The target is SAMN02745218_01748, a small bacterial protein of the UPF0235 family. Its binding site combines a strand near the N-terminus with a helix near the C-terminus.

Target sequence: MVFLREEKEAVVFKVRVQPRAARNELAGLHEDALKIRLTAPPVEGEANEALRVFLARLLGVPRSQVEIAAGQKGRSKLIRVKGIAAGRILSLLETTTGARNNG

The binder is a nanobody, starting from this sequence: QVQLVESVGGLVQPGDSLRLSCAASGPTFSRYSMAWFRQVPGKEREFVSHISRDGRTKYADSVEGRFTISRDSAKRTVYLQMNTLAPEDTAAYYCAAYISGPGGNGIGPVKTSWGQGTLVTVSS

Structure prediction before any mutation:
Amino acid sequence: MVFLREEKEAVVFKVRVQPRAARNELAGLHEDALKIRLTAPPVEGEANEALRVFLARLLGVPRSQVEIAAGQKGRSKLIRVKGIAAGRILSLLETTTGARNNG
Amino acid sequence: QVQLVESVGGLVQPGDSLRLSCAASGPTFSRYSMAWFRQVPGKEREFVSHISRDGRTKYADSVEGRFTISRDSAKRTVYLQMNTLAPEDTAAYYCAAYISGPGGNGIGPVKTSWGQGTLVTVSS
């Protein structure tokens, strides 16, 4: 399952954060969200910044183009990224070595 | 680079099935992963399904179990089999193509090519 929308100049998708992980990584899907493991502790500001930094690096965009559009306080978040297309997200899911999700 | 042409959609009743096809032209079809998106007027395009170059698939939650994406490399065509259609499936359906993996664009955004769209109406 995948939630993904394409806006005029941005793409919107869901993320599920697992804090205190051994490494930062994209670990496949959790329900309709991209599962992201972060080494950061489950402290709201630290986890949110670590997420933005990780996604920016993963997607090859400046951090200023990565927005947590909703869910700042929880592990489930809505992410908006400017300057990429839906195909970039789909391409990442195809190359992820985590559990396969065939819907 | 690639040009995409969707089949004619249709007007159907709830519970009906419909199969969409999308023919791809141009070089290097085998390098593309394929997807379907849909758009209700006044809303953004939303993901429906995708299929990788080697046949792996994913679906949106709202269509999982009812829709099936497939591809035929010999015909350079991608299909969307839509079963158990409901009024909320009414939308313009768009075929999309993108280069999968890091070998495509390398760094930065991956370009997505779109078809013209085809209307599917499920009567209420």

Residues are numbered sequentially along each chain, without an antibody numbering scheme. Every structure here is predicted, and effects on binding are computed from the modelled interfaces rather than measured.

At the start, the binder's Arg45, Phe47 and Tyr59 form backbone hydrogen bonds with the target's Glu6, Leu4 and Val2, respectively. On the target helix, Leu90 meets several aromatic side chains, while Glu94 is contacted by all three of the nanobody's binding loops, CDR1, CDR2 and CDR3. Each variant is made from the best design so far and compared with it.

## Variant 1: positions 33 and 98

What happens when the binder combines two mutations, serine 33 to lysine in CDR1 and tyrosine 98 to leucine in CDR3?

Prediction: This variant is expected to be a weaker binder, so the starting design stays. Both original residues hydrogen-bond to target Glu94, and Tyr98 also lies against the helix at Gly87, Leu90 and Ser91. The variant cannot be placed reliably on the target, and neither mutation can be blamed alone.

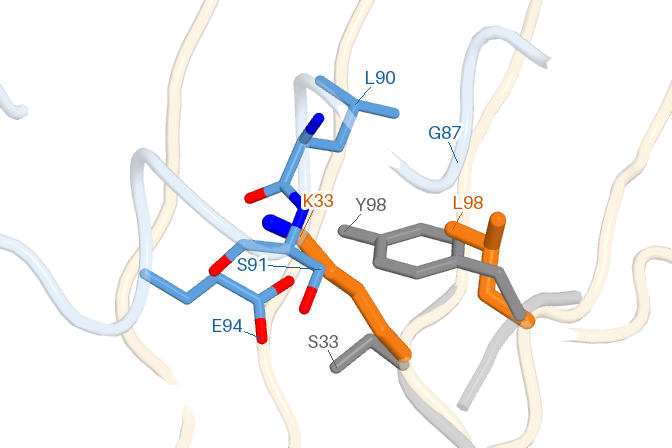
Serine 33 to lysine and tyrosine 98 to leucine are overlaid on the earlier pose, with old side chains gray, new ones orange, and target Gly87, Leu90, Ser91 and Glu94 blue. Dashes in these pictures mark polar contacts in a single prediction; only those that persist from model to model count as bonds in the text.

## Variant 2: position 100

How does serine 100 to proline, in CDR3, affect binding?

Prediction: It brings a predicted gain and is carried forward. Serine hydrogen-bonds to target Glu94, whereas proline simply rests against that residue. Proline's ring restricts the backbone, which may steady the loop enough to outweigh the lost bond.

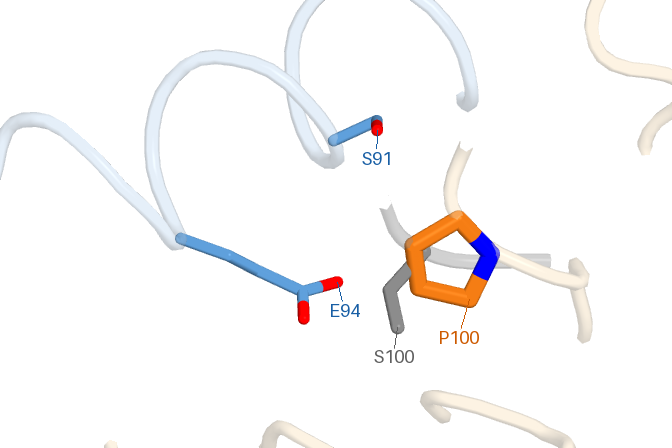
Serine 100 to proline is shown with target Ser91 and Glu94.

## Variant 3: position 59

What follows from changing tyrosine 59 to valine in CDR2?

Prediction: A large predicted loss follows, and tyrosine stays. Tyr59 pairs its backbone with that of target Val2, but with valine no dependable complex emerges. Valine has the same backbone groups, so this contact alone does not explain the result.

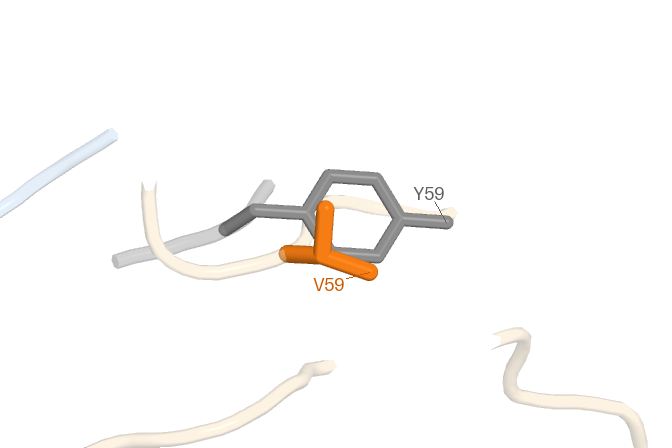
Tyrosine 59 to valine is shown, with no target residue near enough to draw.

## Variant 4: position 59

What about tyrosine 59 to isoleucine?

Prediction: This variant is also expected to be a much weaker binder and is dropped. Isoleucine is larger than valine, yet the binder's placement, including its pairing with target Val2, is again uncertain. The tyrosine ring may support the local backbone in a way these branched side chains cannot.

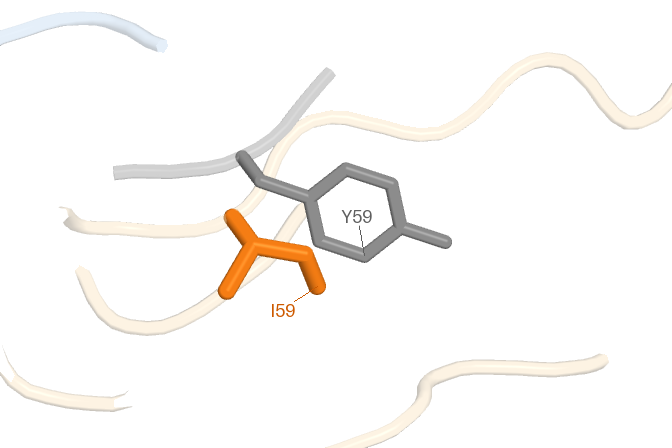
Tyrosine 59 to isoleucine is shown, with no target residue within drawing range.

## Variant 5: position 33

What does serine 33 to histidine do in CDR1?

Prediction: It causes a large predicted loss, so serine remains. The small hydroxyl of Ser33 hydrogen-bonds to target Glu94, while the histidine variant finds no convincing binding arrangement. Histidine can also donate hydrogen bonds, so its bulk is a plausible problem, as lysine's may be in the first variant.

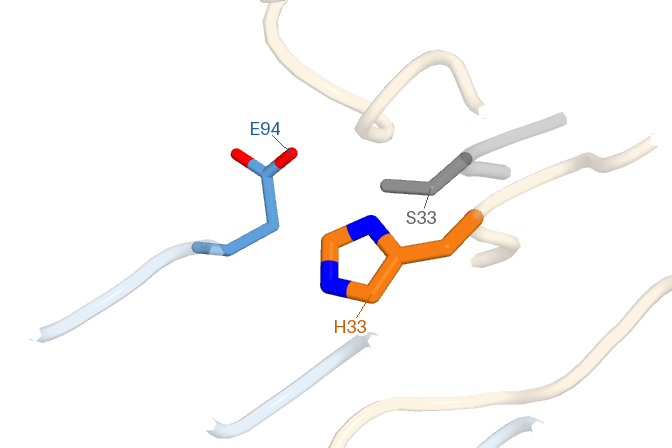
Serine 33 to histidine is shown beside target Glu94.

## Variant 6: positions 52 and 58

How do serine 52 to alanine and lysine 58 to asparagine act together in CDR2?

Prediction: The pair gives a predicted gain, and both mutations are kept. Ala52 sits against target Glu94, as serine does. Lys58 touches target Val2, Leu29 and Leu93, whereas the shorter Asn58 keeps only Val2, and binder Tyr98 loses contact with target Ser91. Removing a charge from hydrophobic surroundings might help, but the two mutations' effects cannot be separated.

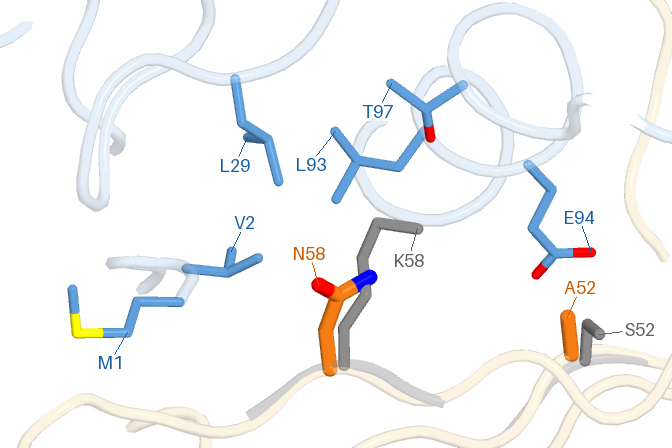
Serine 52 to alanine and lysine 58 to asparagine appear with target Val2, Leu29, Leu93 and Glu94.

## Variant 7: position 98

What is the effect of tyrosine 98 to phenylalanine in CDR3?

Prediction: Much weaker binding is expected, and tyrosine is retained. Lacking the hydroxyl, the ring still meets target Gly87 and Leu90 but neither touches nor hydrogen-bonds to Glu94. Binder Ser33 and Pro100 also let go of Glu94. Binder Arg53 gains a salt bridge and a backbone hydrogen bond to it, apparently without making up the difference.

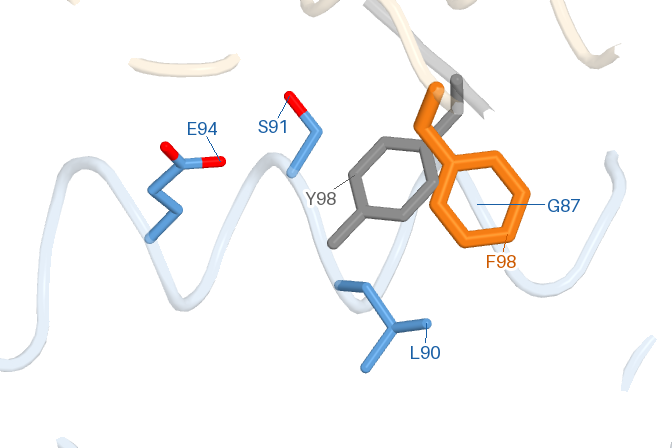
Tyrosine 98 to phenylalanine is shown with target Gly87, Leu90, Ser91 and Glu94.

## Variant 8: positions 98 and 101

What if tyrosine 98 to valine is paired with glycine 101 to serine, also in CDR3?

Prediction: Predicted binding is about the same, and neither mutation is adopted. Val98 reaches only target Gly87, Ser101 grazes target Ser91 instead of forming glycine's backbone hydrogen bond, and binder Ser33 loses its bond to Glu94. In exchange, binder Arg53 makes the same two links to Glu94 as in the previous variant, and binder Gly106 gains a backbone hydrogen bond to target Arg88. These may compensate, so the Tyr98 hydroxyl does not seem essential in every setting.

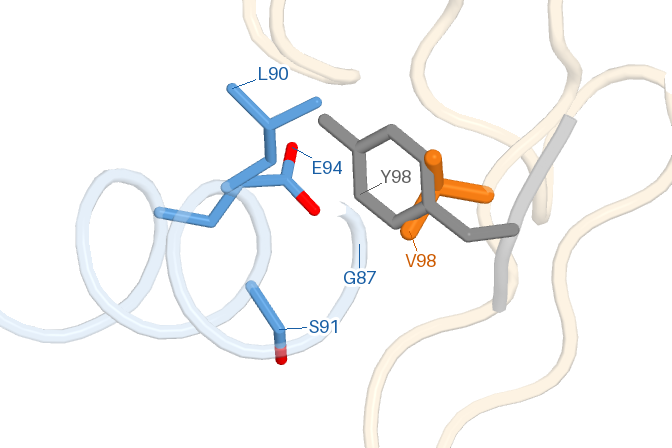
Tyrosine 98 to valine is shown with target Gly87, Leu90, Ser91 and Glu94.

## Variant 9: position 109

How does the design respond to proline 109 to glutamine in CDR3?

Prediction: Little change is expected, and proline stays. Pro109 only brushes target Arg88, and glutamine makes similarly faint contact with target Gly83, Ile84 and Ala85. Neither appears to contribute much to the interface.

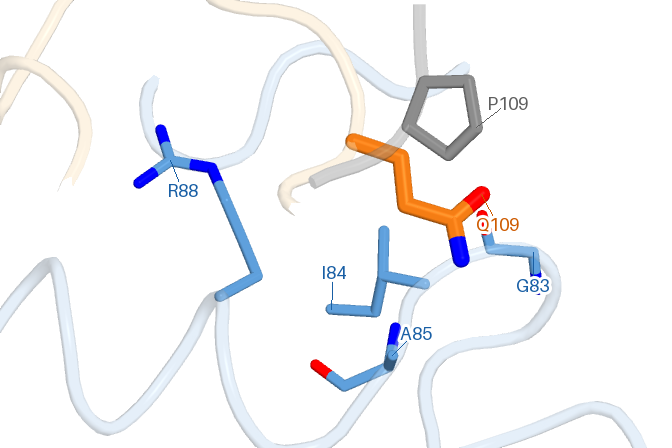
Proline 109 to glutamine appears with target Gly83, Ile84, Ala85 and Arg88.

## Variant 10: position 100

What comes of changing proline 100 to phenylalanine?

Prediction: The predicted loss is large, so proline is kept. The aromatic ring lies against target Ser91 instead of Glu94, and binder Tyr98 loses both its hydrogen bond and its packing with Glu94. Binder Arg53 again forms a salt bridge there. Proline may matter partly because it holds neighbouring residues in position.

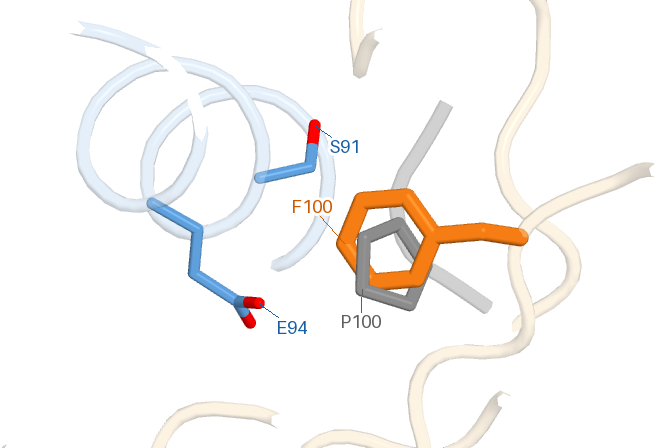
Proline 100 to phenylalanine is shown with target Ser91 and Glu94.

## Variant 11: position 106

What does glycine 106 to threonine do in CDR3?

Prediction: The computed effect is neutral, and glycine remains. A glancing contact with target Gly60 gives way to one with Arg88, while binder Pro100 gains contact with target Ser91. Position 106 seems peripheral with either residue.

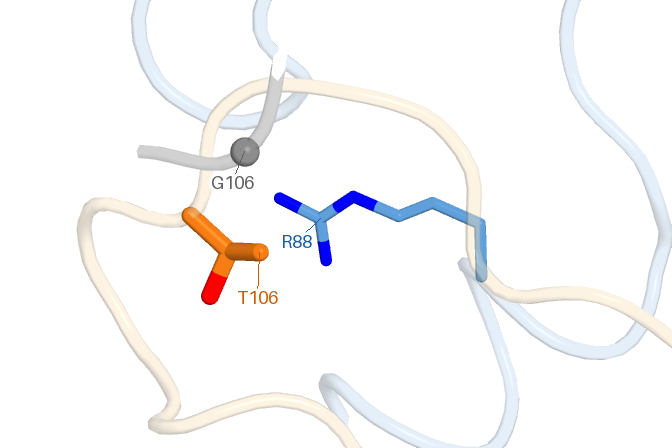
Glycine 106 to threonine is shown near target Arg88, with the old binder overlaid on the new pose.

## Variant 12: positions 100 and 106

How does the binder fare with both proline 100 to tyrosine and glycine 106 to tyrosine?

Prediction: It is expected to be a far weaker binder, and the pair is discarded. Beforehand, Pro100 rests on target Glu94 and Gly106 hardly reaches the target. Afterwards, the complex is too uncertain to assign contacts. The phenylalanine result casts suspicion on position 100, although either bulky ring could contribute.

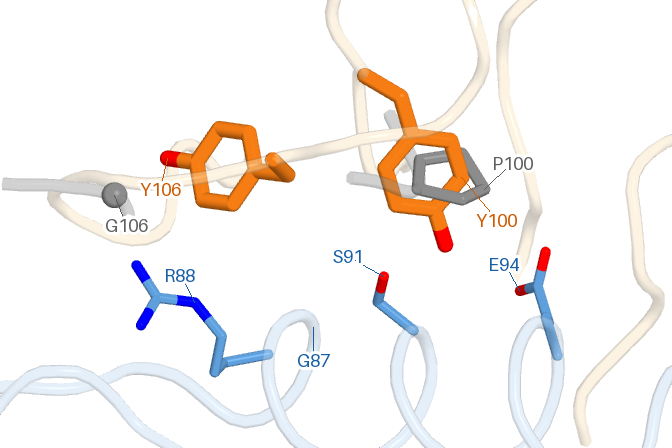
Proline 100 to tyrosine and glycine 106 to tyrosine are overlaid on the earlier pose, with target Gly87, Arg88, Ser91 and Glu94.

## Variant 13: position 59

What happens with tyrosine 59 to aspartate in CDR2?

Prediction: A large predicted loss leaves tyrosine in place. The backbone hydrogen bond to target Val2 disappears, and aspartate only skims target Met1. Neighbouring binder Asn58 loses Val2 as well. All three replacements fit the idea that tyrosine's side chain holds this segment in shape for pairing.

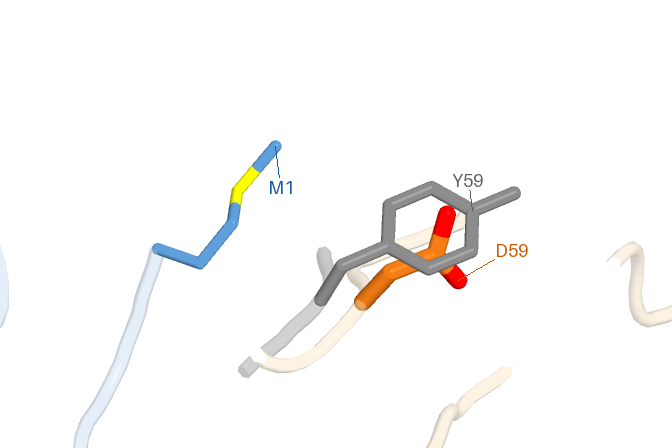
Tyrosine 59 to aspartate is shown beside target Met1.

## Variant 14: position 100

How does proline 100 to threonine compare with the best design so far?

Prediction: It is expected to bind much more weakly and is set aside. The binder shifts, and threonine trades proline's contact with target Glu94 for a faint one with Ser91. Binder Ser33 and Tyr98 both lose Glu94, although binder Arg53 engages it and Asn58 bonds to the backbone of target Met1. Since even a small replacement does poorly, proline's backbone constraint probably matters beyond its size.

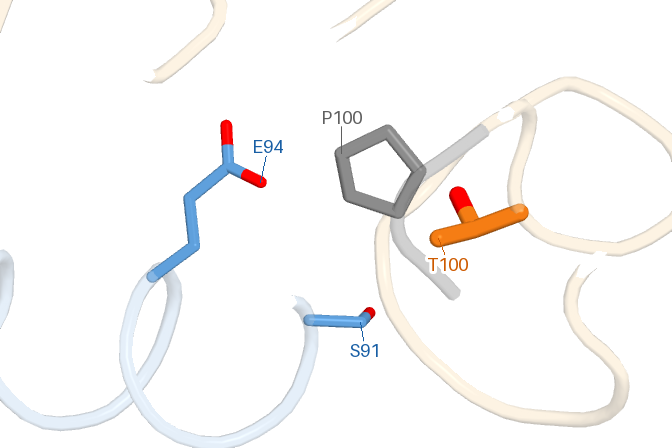
Proline 100 to threonine appears with target Ser91 and Glu94.

## Variant 15: position 52

What is the result of alanine 52 to tryptophan in CDR2?

Prediction: The result is a large predicted loss, and alanine stays. Its methyl group fits against target Glu94, whereas tryptophan yields no trustworthy model of the complex. There is probably too little room for a double ring among the residues surrounding that glutamate.

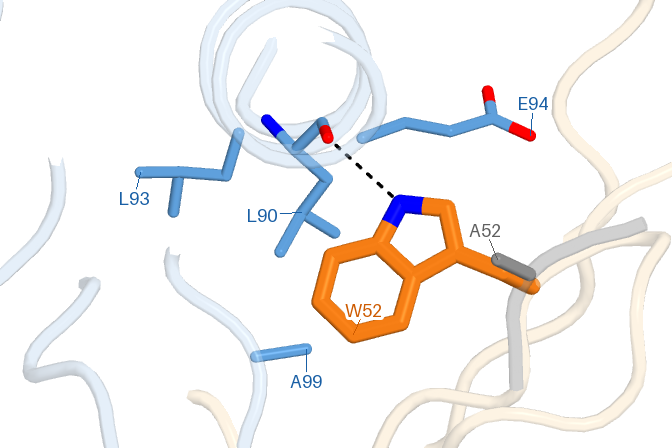
Alanine 52 to tryptophan is shown with target Leu90, Leu93, Glu94 and Ala99.

## Variant 16: position 101

What does glycine 101 to alanine change in CDR3?

Prediction: This variant is expected to be a stronger binder and becomes the best design so far. Both residues make a backbone hydrogen bond to target Ser91, so the contacts do not explain the gain. Alanine is less flexible than glycine and may favor the loop's bound shape. Serine was tried here only alongside another mutation, which prevents a clean comparison.

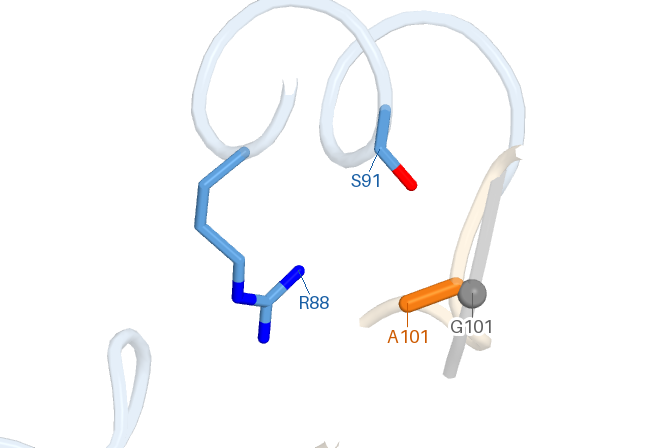
Glycine 101 to alanine is shown with target Arg88 and Ser91.

## Variant 17: position 112

How does threonine 112 to methionine, near the end of CDR3, affect the interface?

Prediction: There is a predicted gain, and methionine is carried forward. Threonine hydrogen-bonds to the backbone of target Gly87, while methionine lies across Ala86 and Gly87. Its flexible, nonpolar chain may suit the surface these small helix residues offer. In the binder's framework, Trp114 gains contact with target Glu6, and Phe37 loses contact with target Leu4.

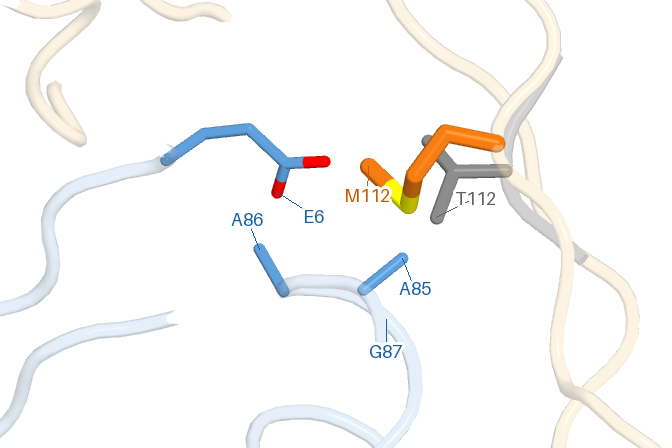
Threonine 112 to methionine appears with target Glu6, Ala85, Ala86 and Gly87.

## Variant 18: position 103

What follows from glycine 103 to leucine in CDR3?

Prediction: Expected binding is essentially unchanged, and glycine is retained. Neither residue makes lasting contact with the target, so the added hydrophobic group seems to have nothing to cover. Binder Arg56 gains a hydrogen bond to the backbone of target Leu93, without evident benefit.

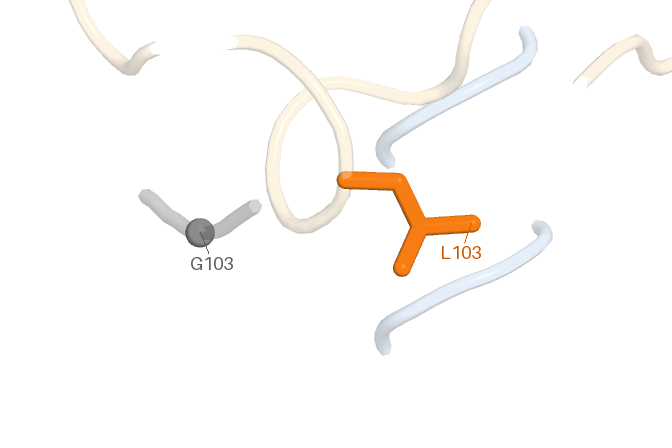
Glycine 103 to leucine is shown with the old binder overlaid on the new pose and no target residue close enough to draw.

## What this target wants

The best design overall is expected to be a much stronger binder than the starting nanobody, and its interface is modelled with confidence. It carries serine 52 to alanine, lysine 58 to asparagine, serine 100 to proline, glycine 101 to alanine and threonine 112 to methionine.

Final sequence: QVQLVESVGGLVQPGDSLRLSCAASGPTFSRYSMAWFRQVPGKEREFVSHIARDGRTNYADSVEGRFTISRDSAKRTVYLQMNTLAPEDTAAYYCAAYIPAPGGNGIGPVKMSWGQGTLVTVSS

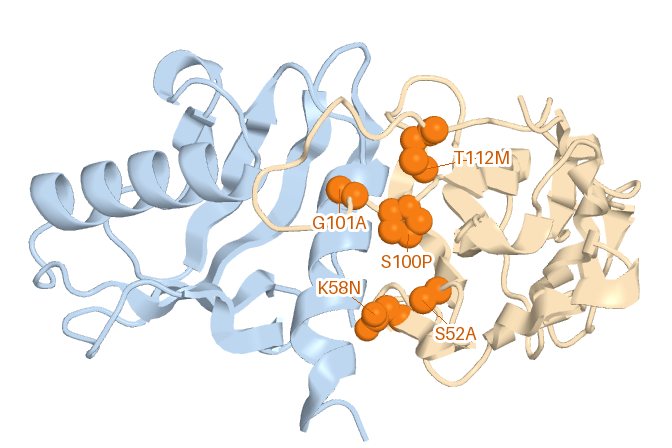
The final complex shows the target in pale blue and the binder in pale orange, with side chains that differ from the start as orange spheres.

Along the target's N-terminal segment, the predictions favor backbone pairing through binder Arg45, Phe47 and Tyr59, with the Phe47 ring covering target Val2, Leu4 and Leu90. Tyrosine is strongly preferred at 59 over valine, isoleucine or aspartate, even though its contact is through the backbone.

On the helix, target Glu94 is surrounded by binder Ser33, His50, Ala52, Arg56, Tyr98 and Pro100. The predictions favor small side chains at 33 and 52, with Ala52 supported only jointly with Asn58. In CDR3, they favor tyrosine over phenylalanine at 98, a rigid proline at 100, alanine at 101, and a nonpolar methionine at 112 against target Ala86 and Gly87.

They argue against bulky residues at 33, 52 and 100, and against trading the existing Glu94 contacts for a salt bridge from binder Arg53, which never accompanies a predicted gain. The single mutations tried at binder positions 103, 106 and 109 make little computed difference.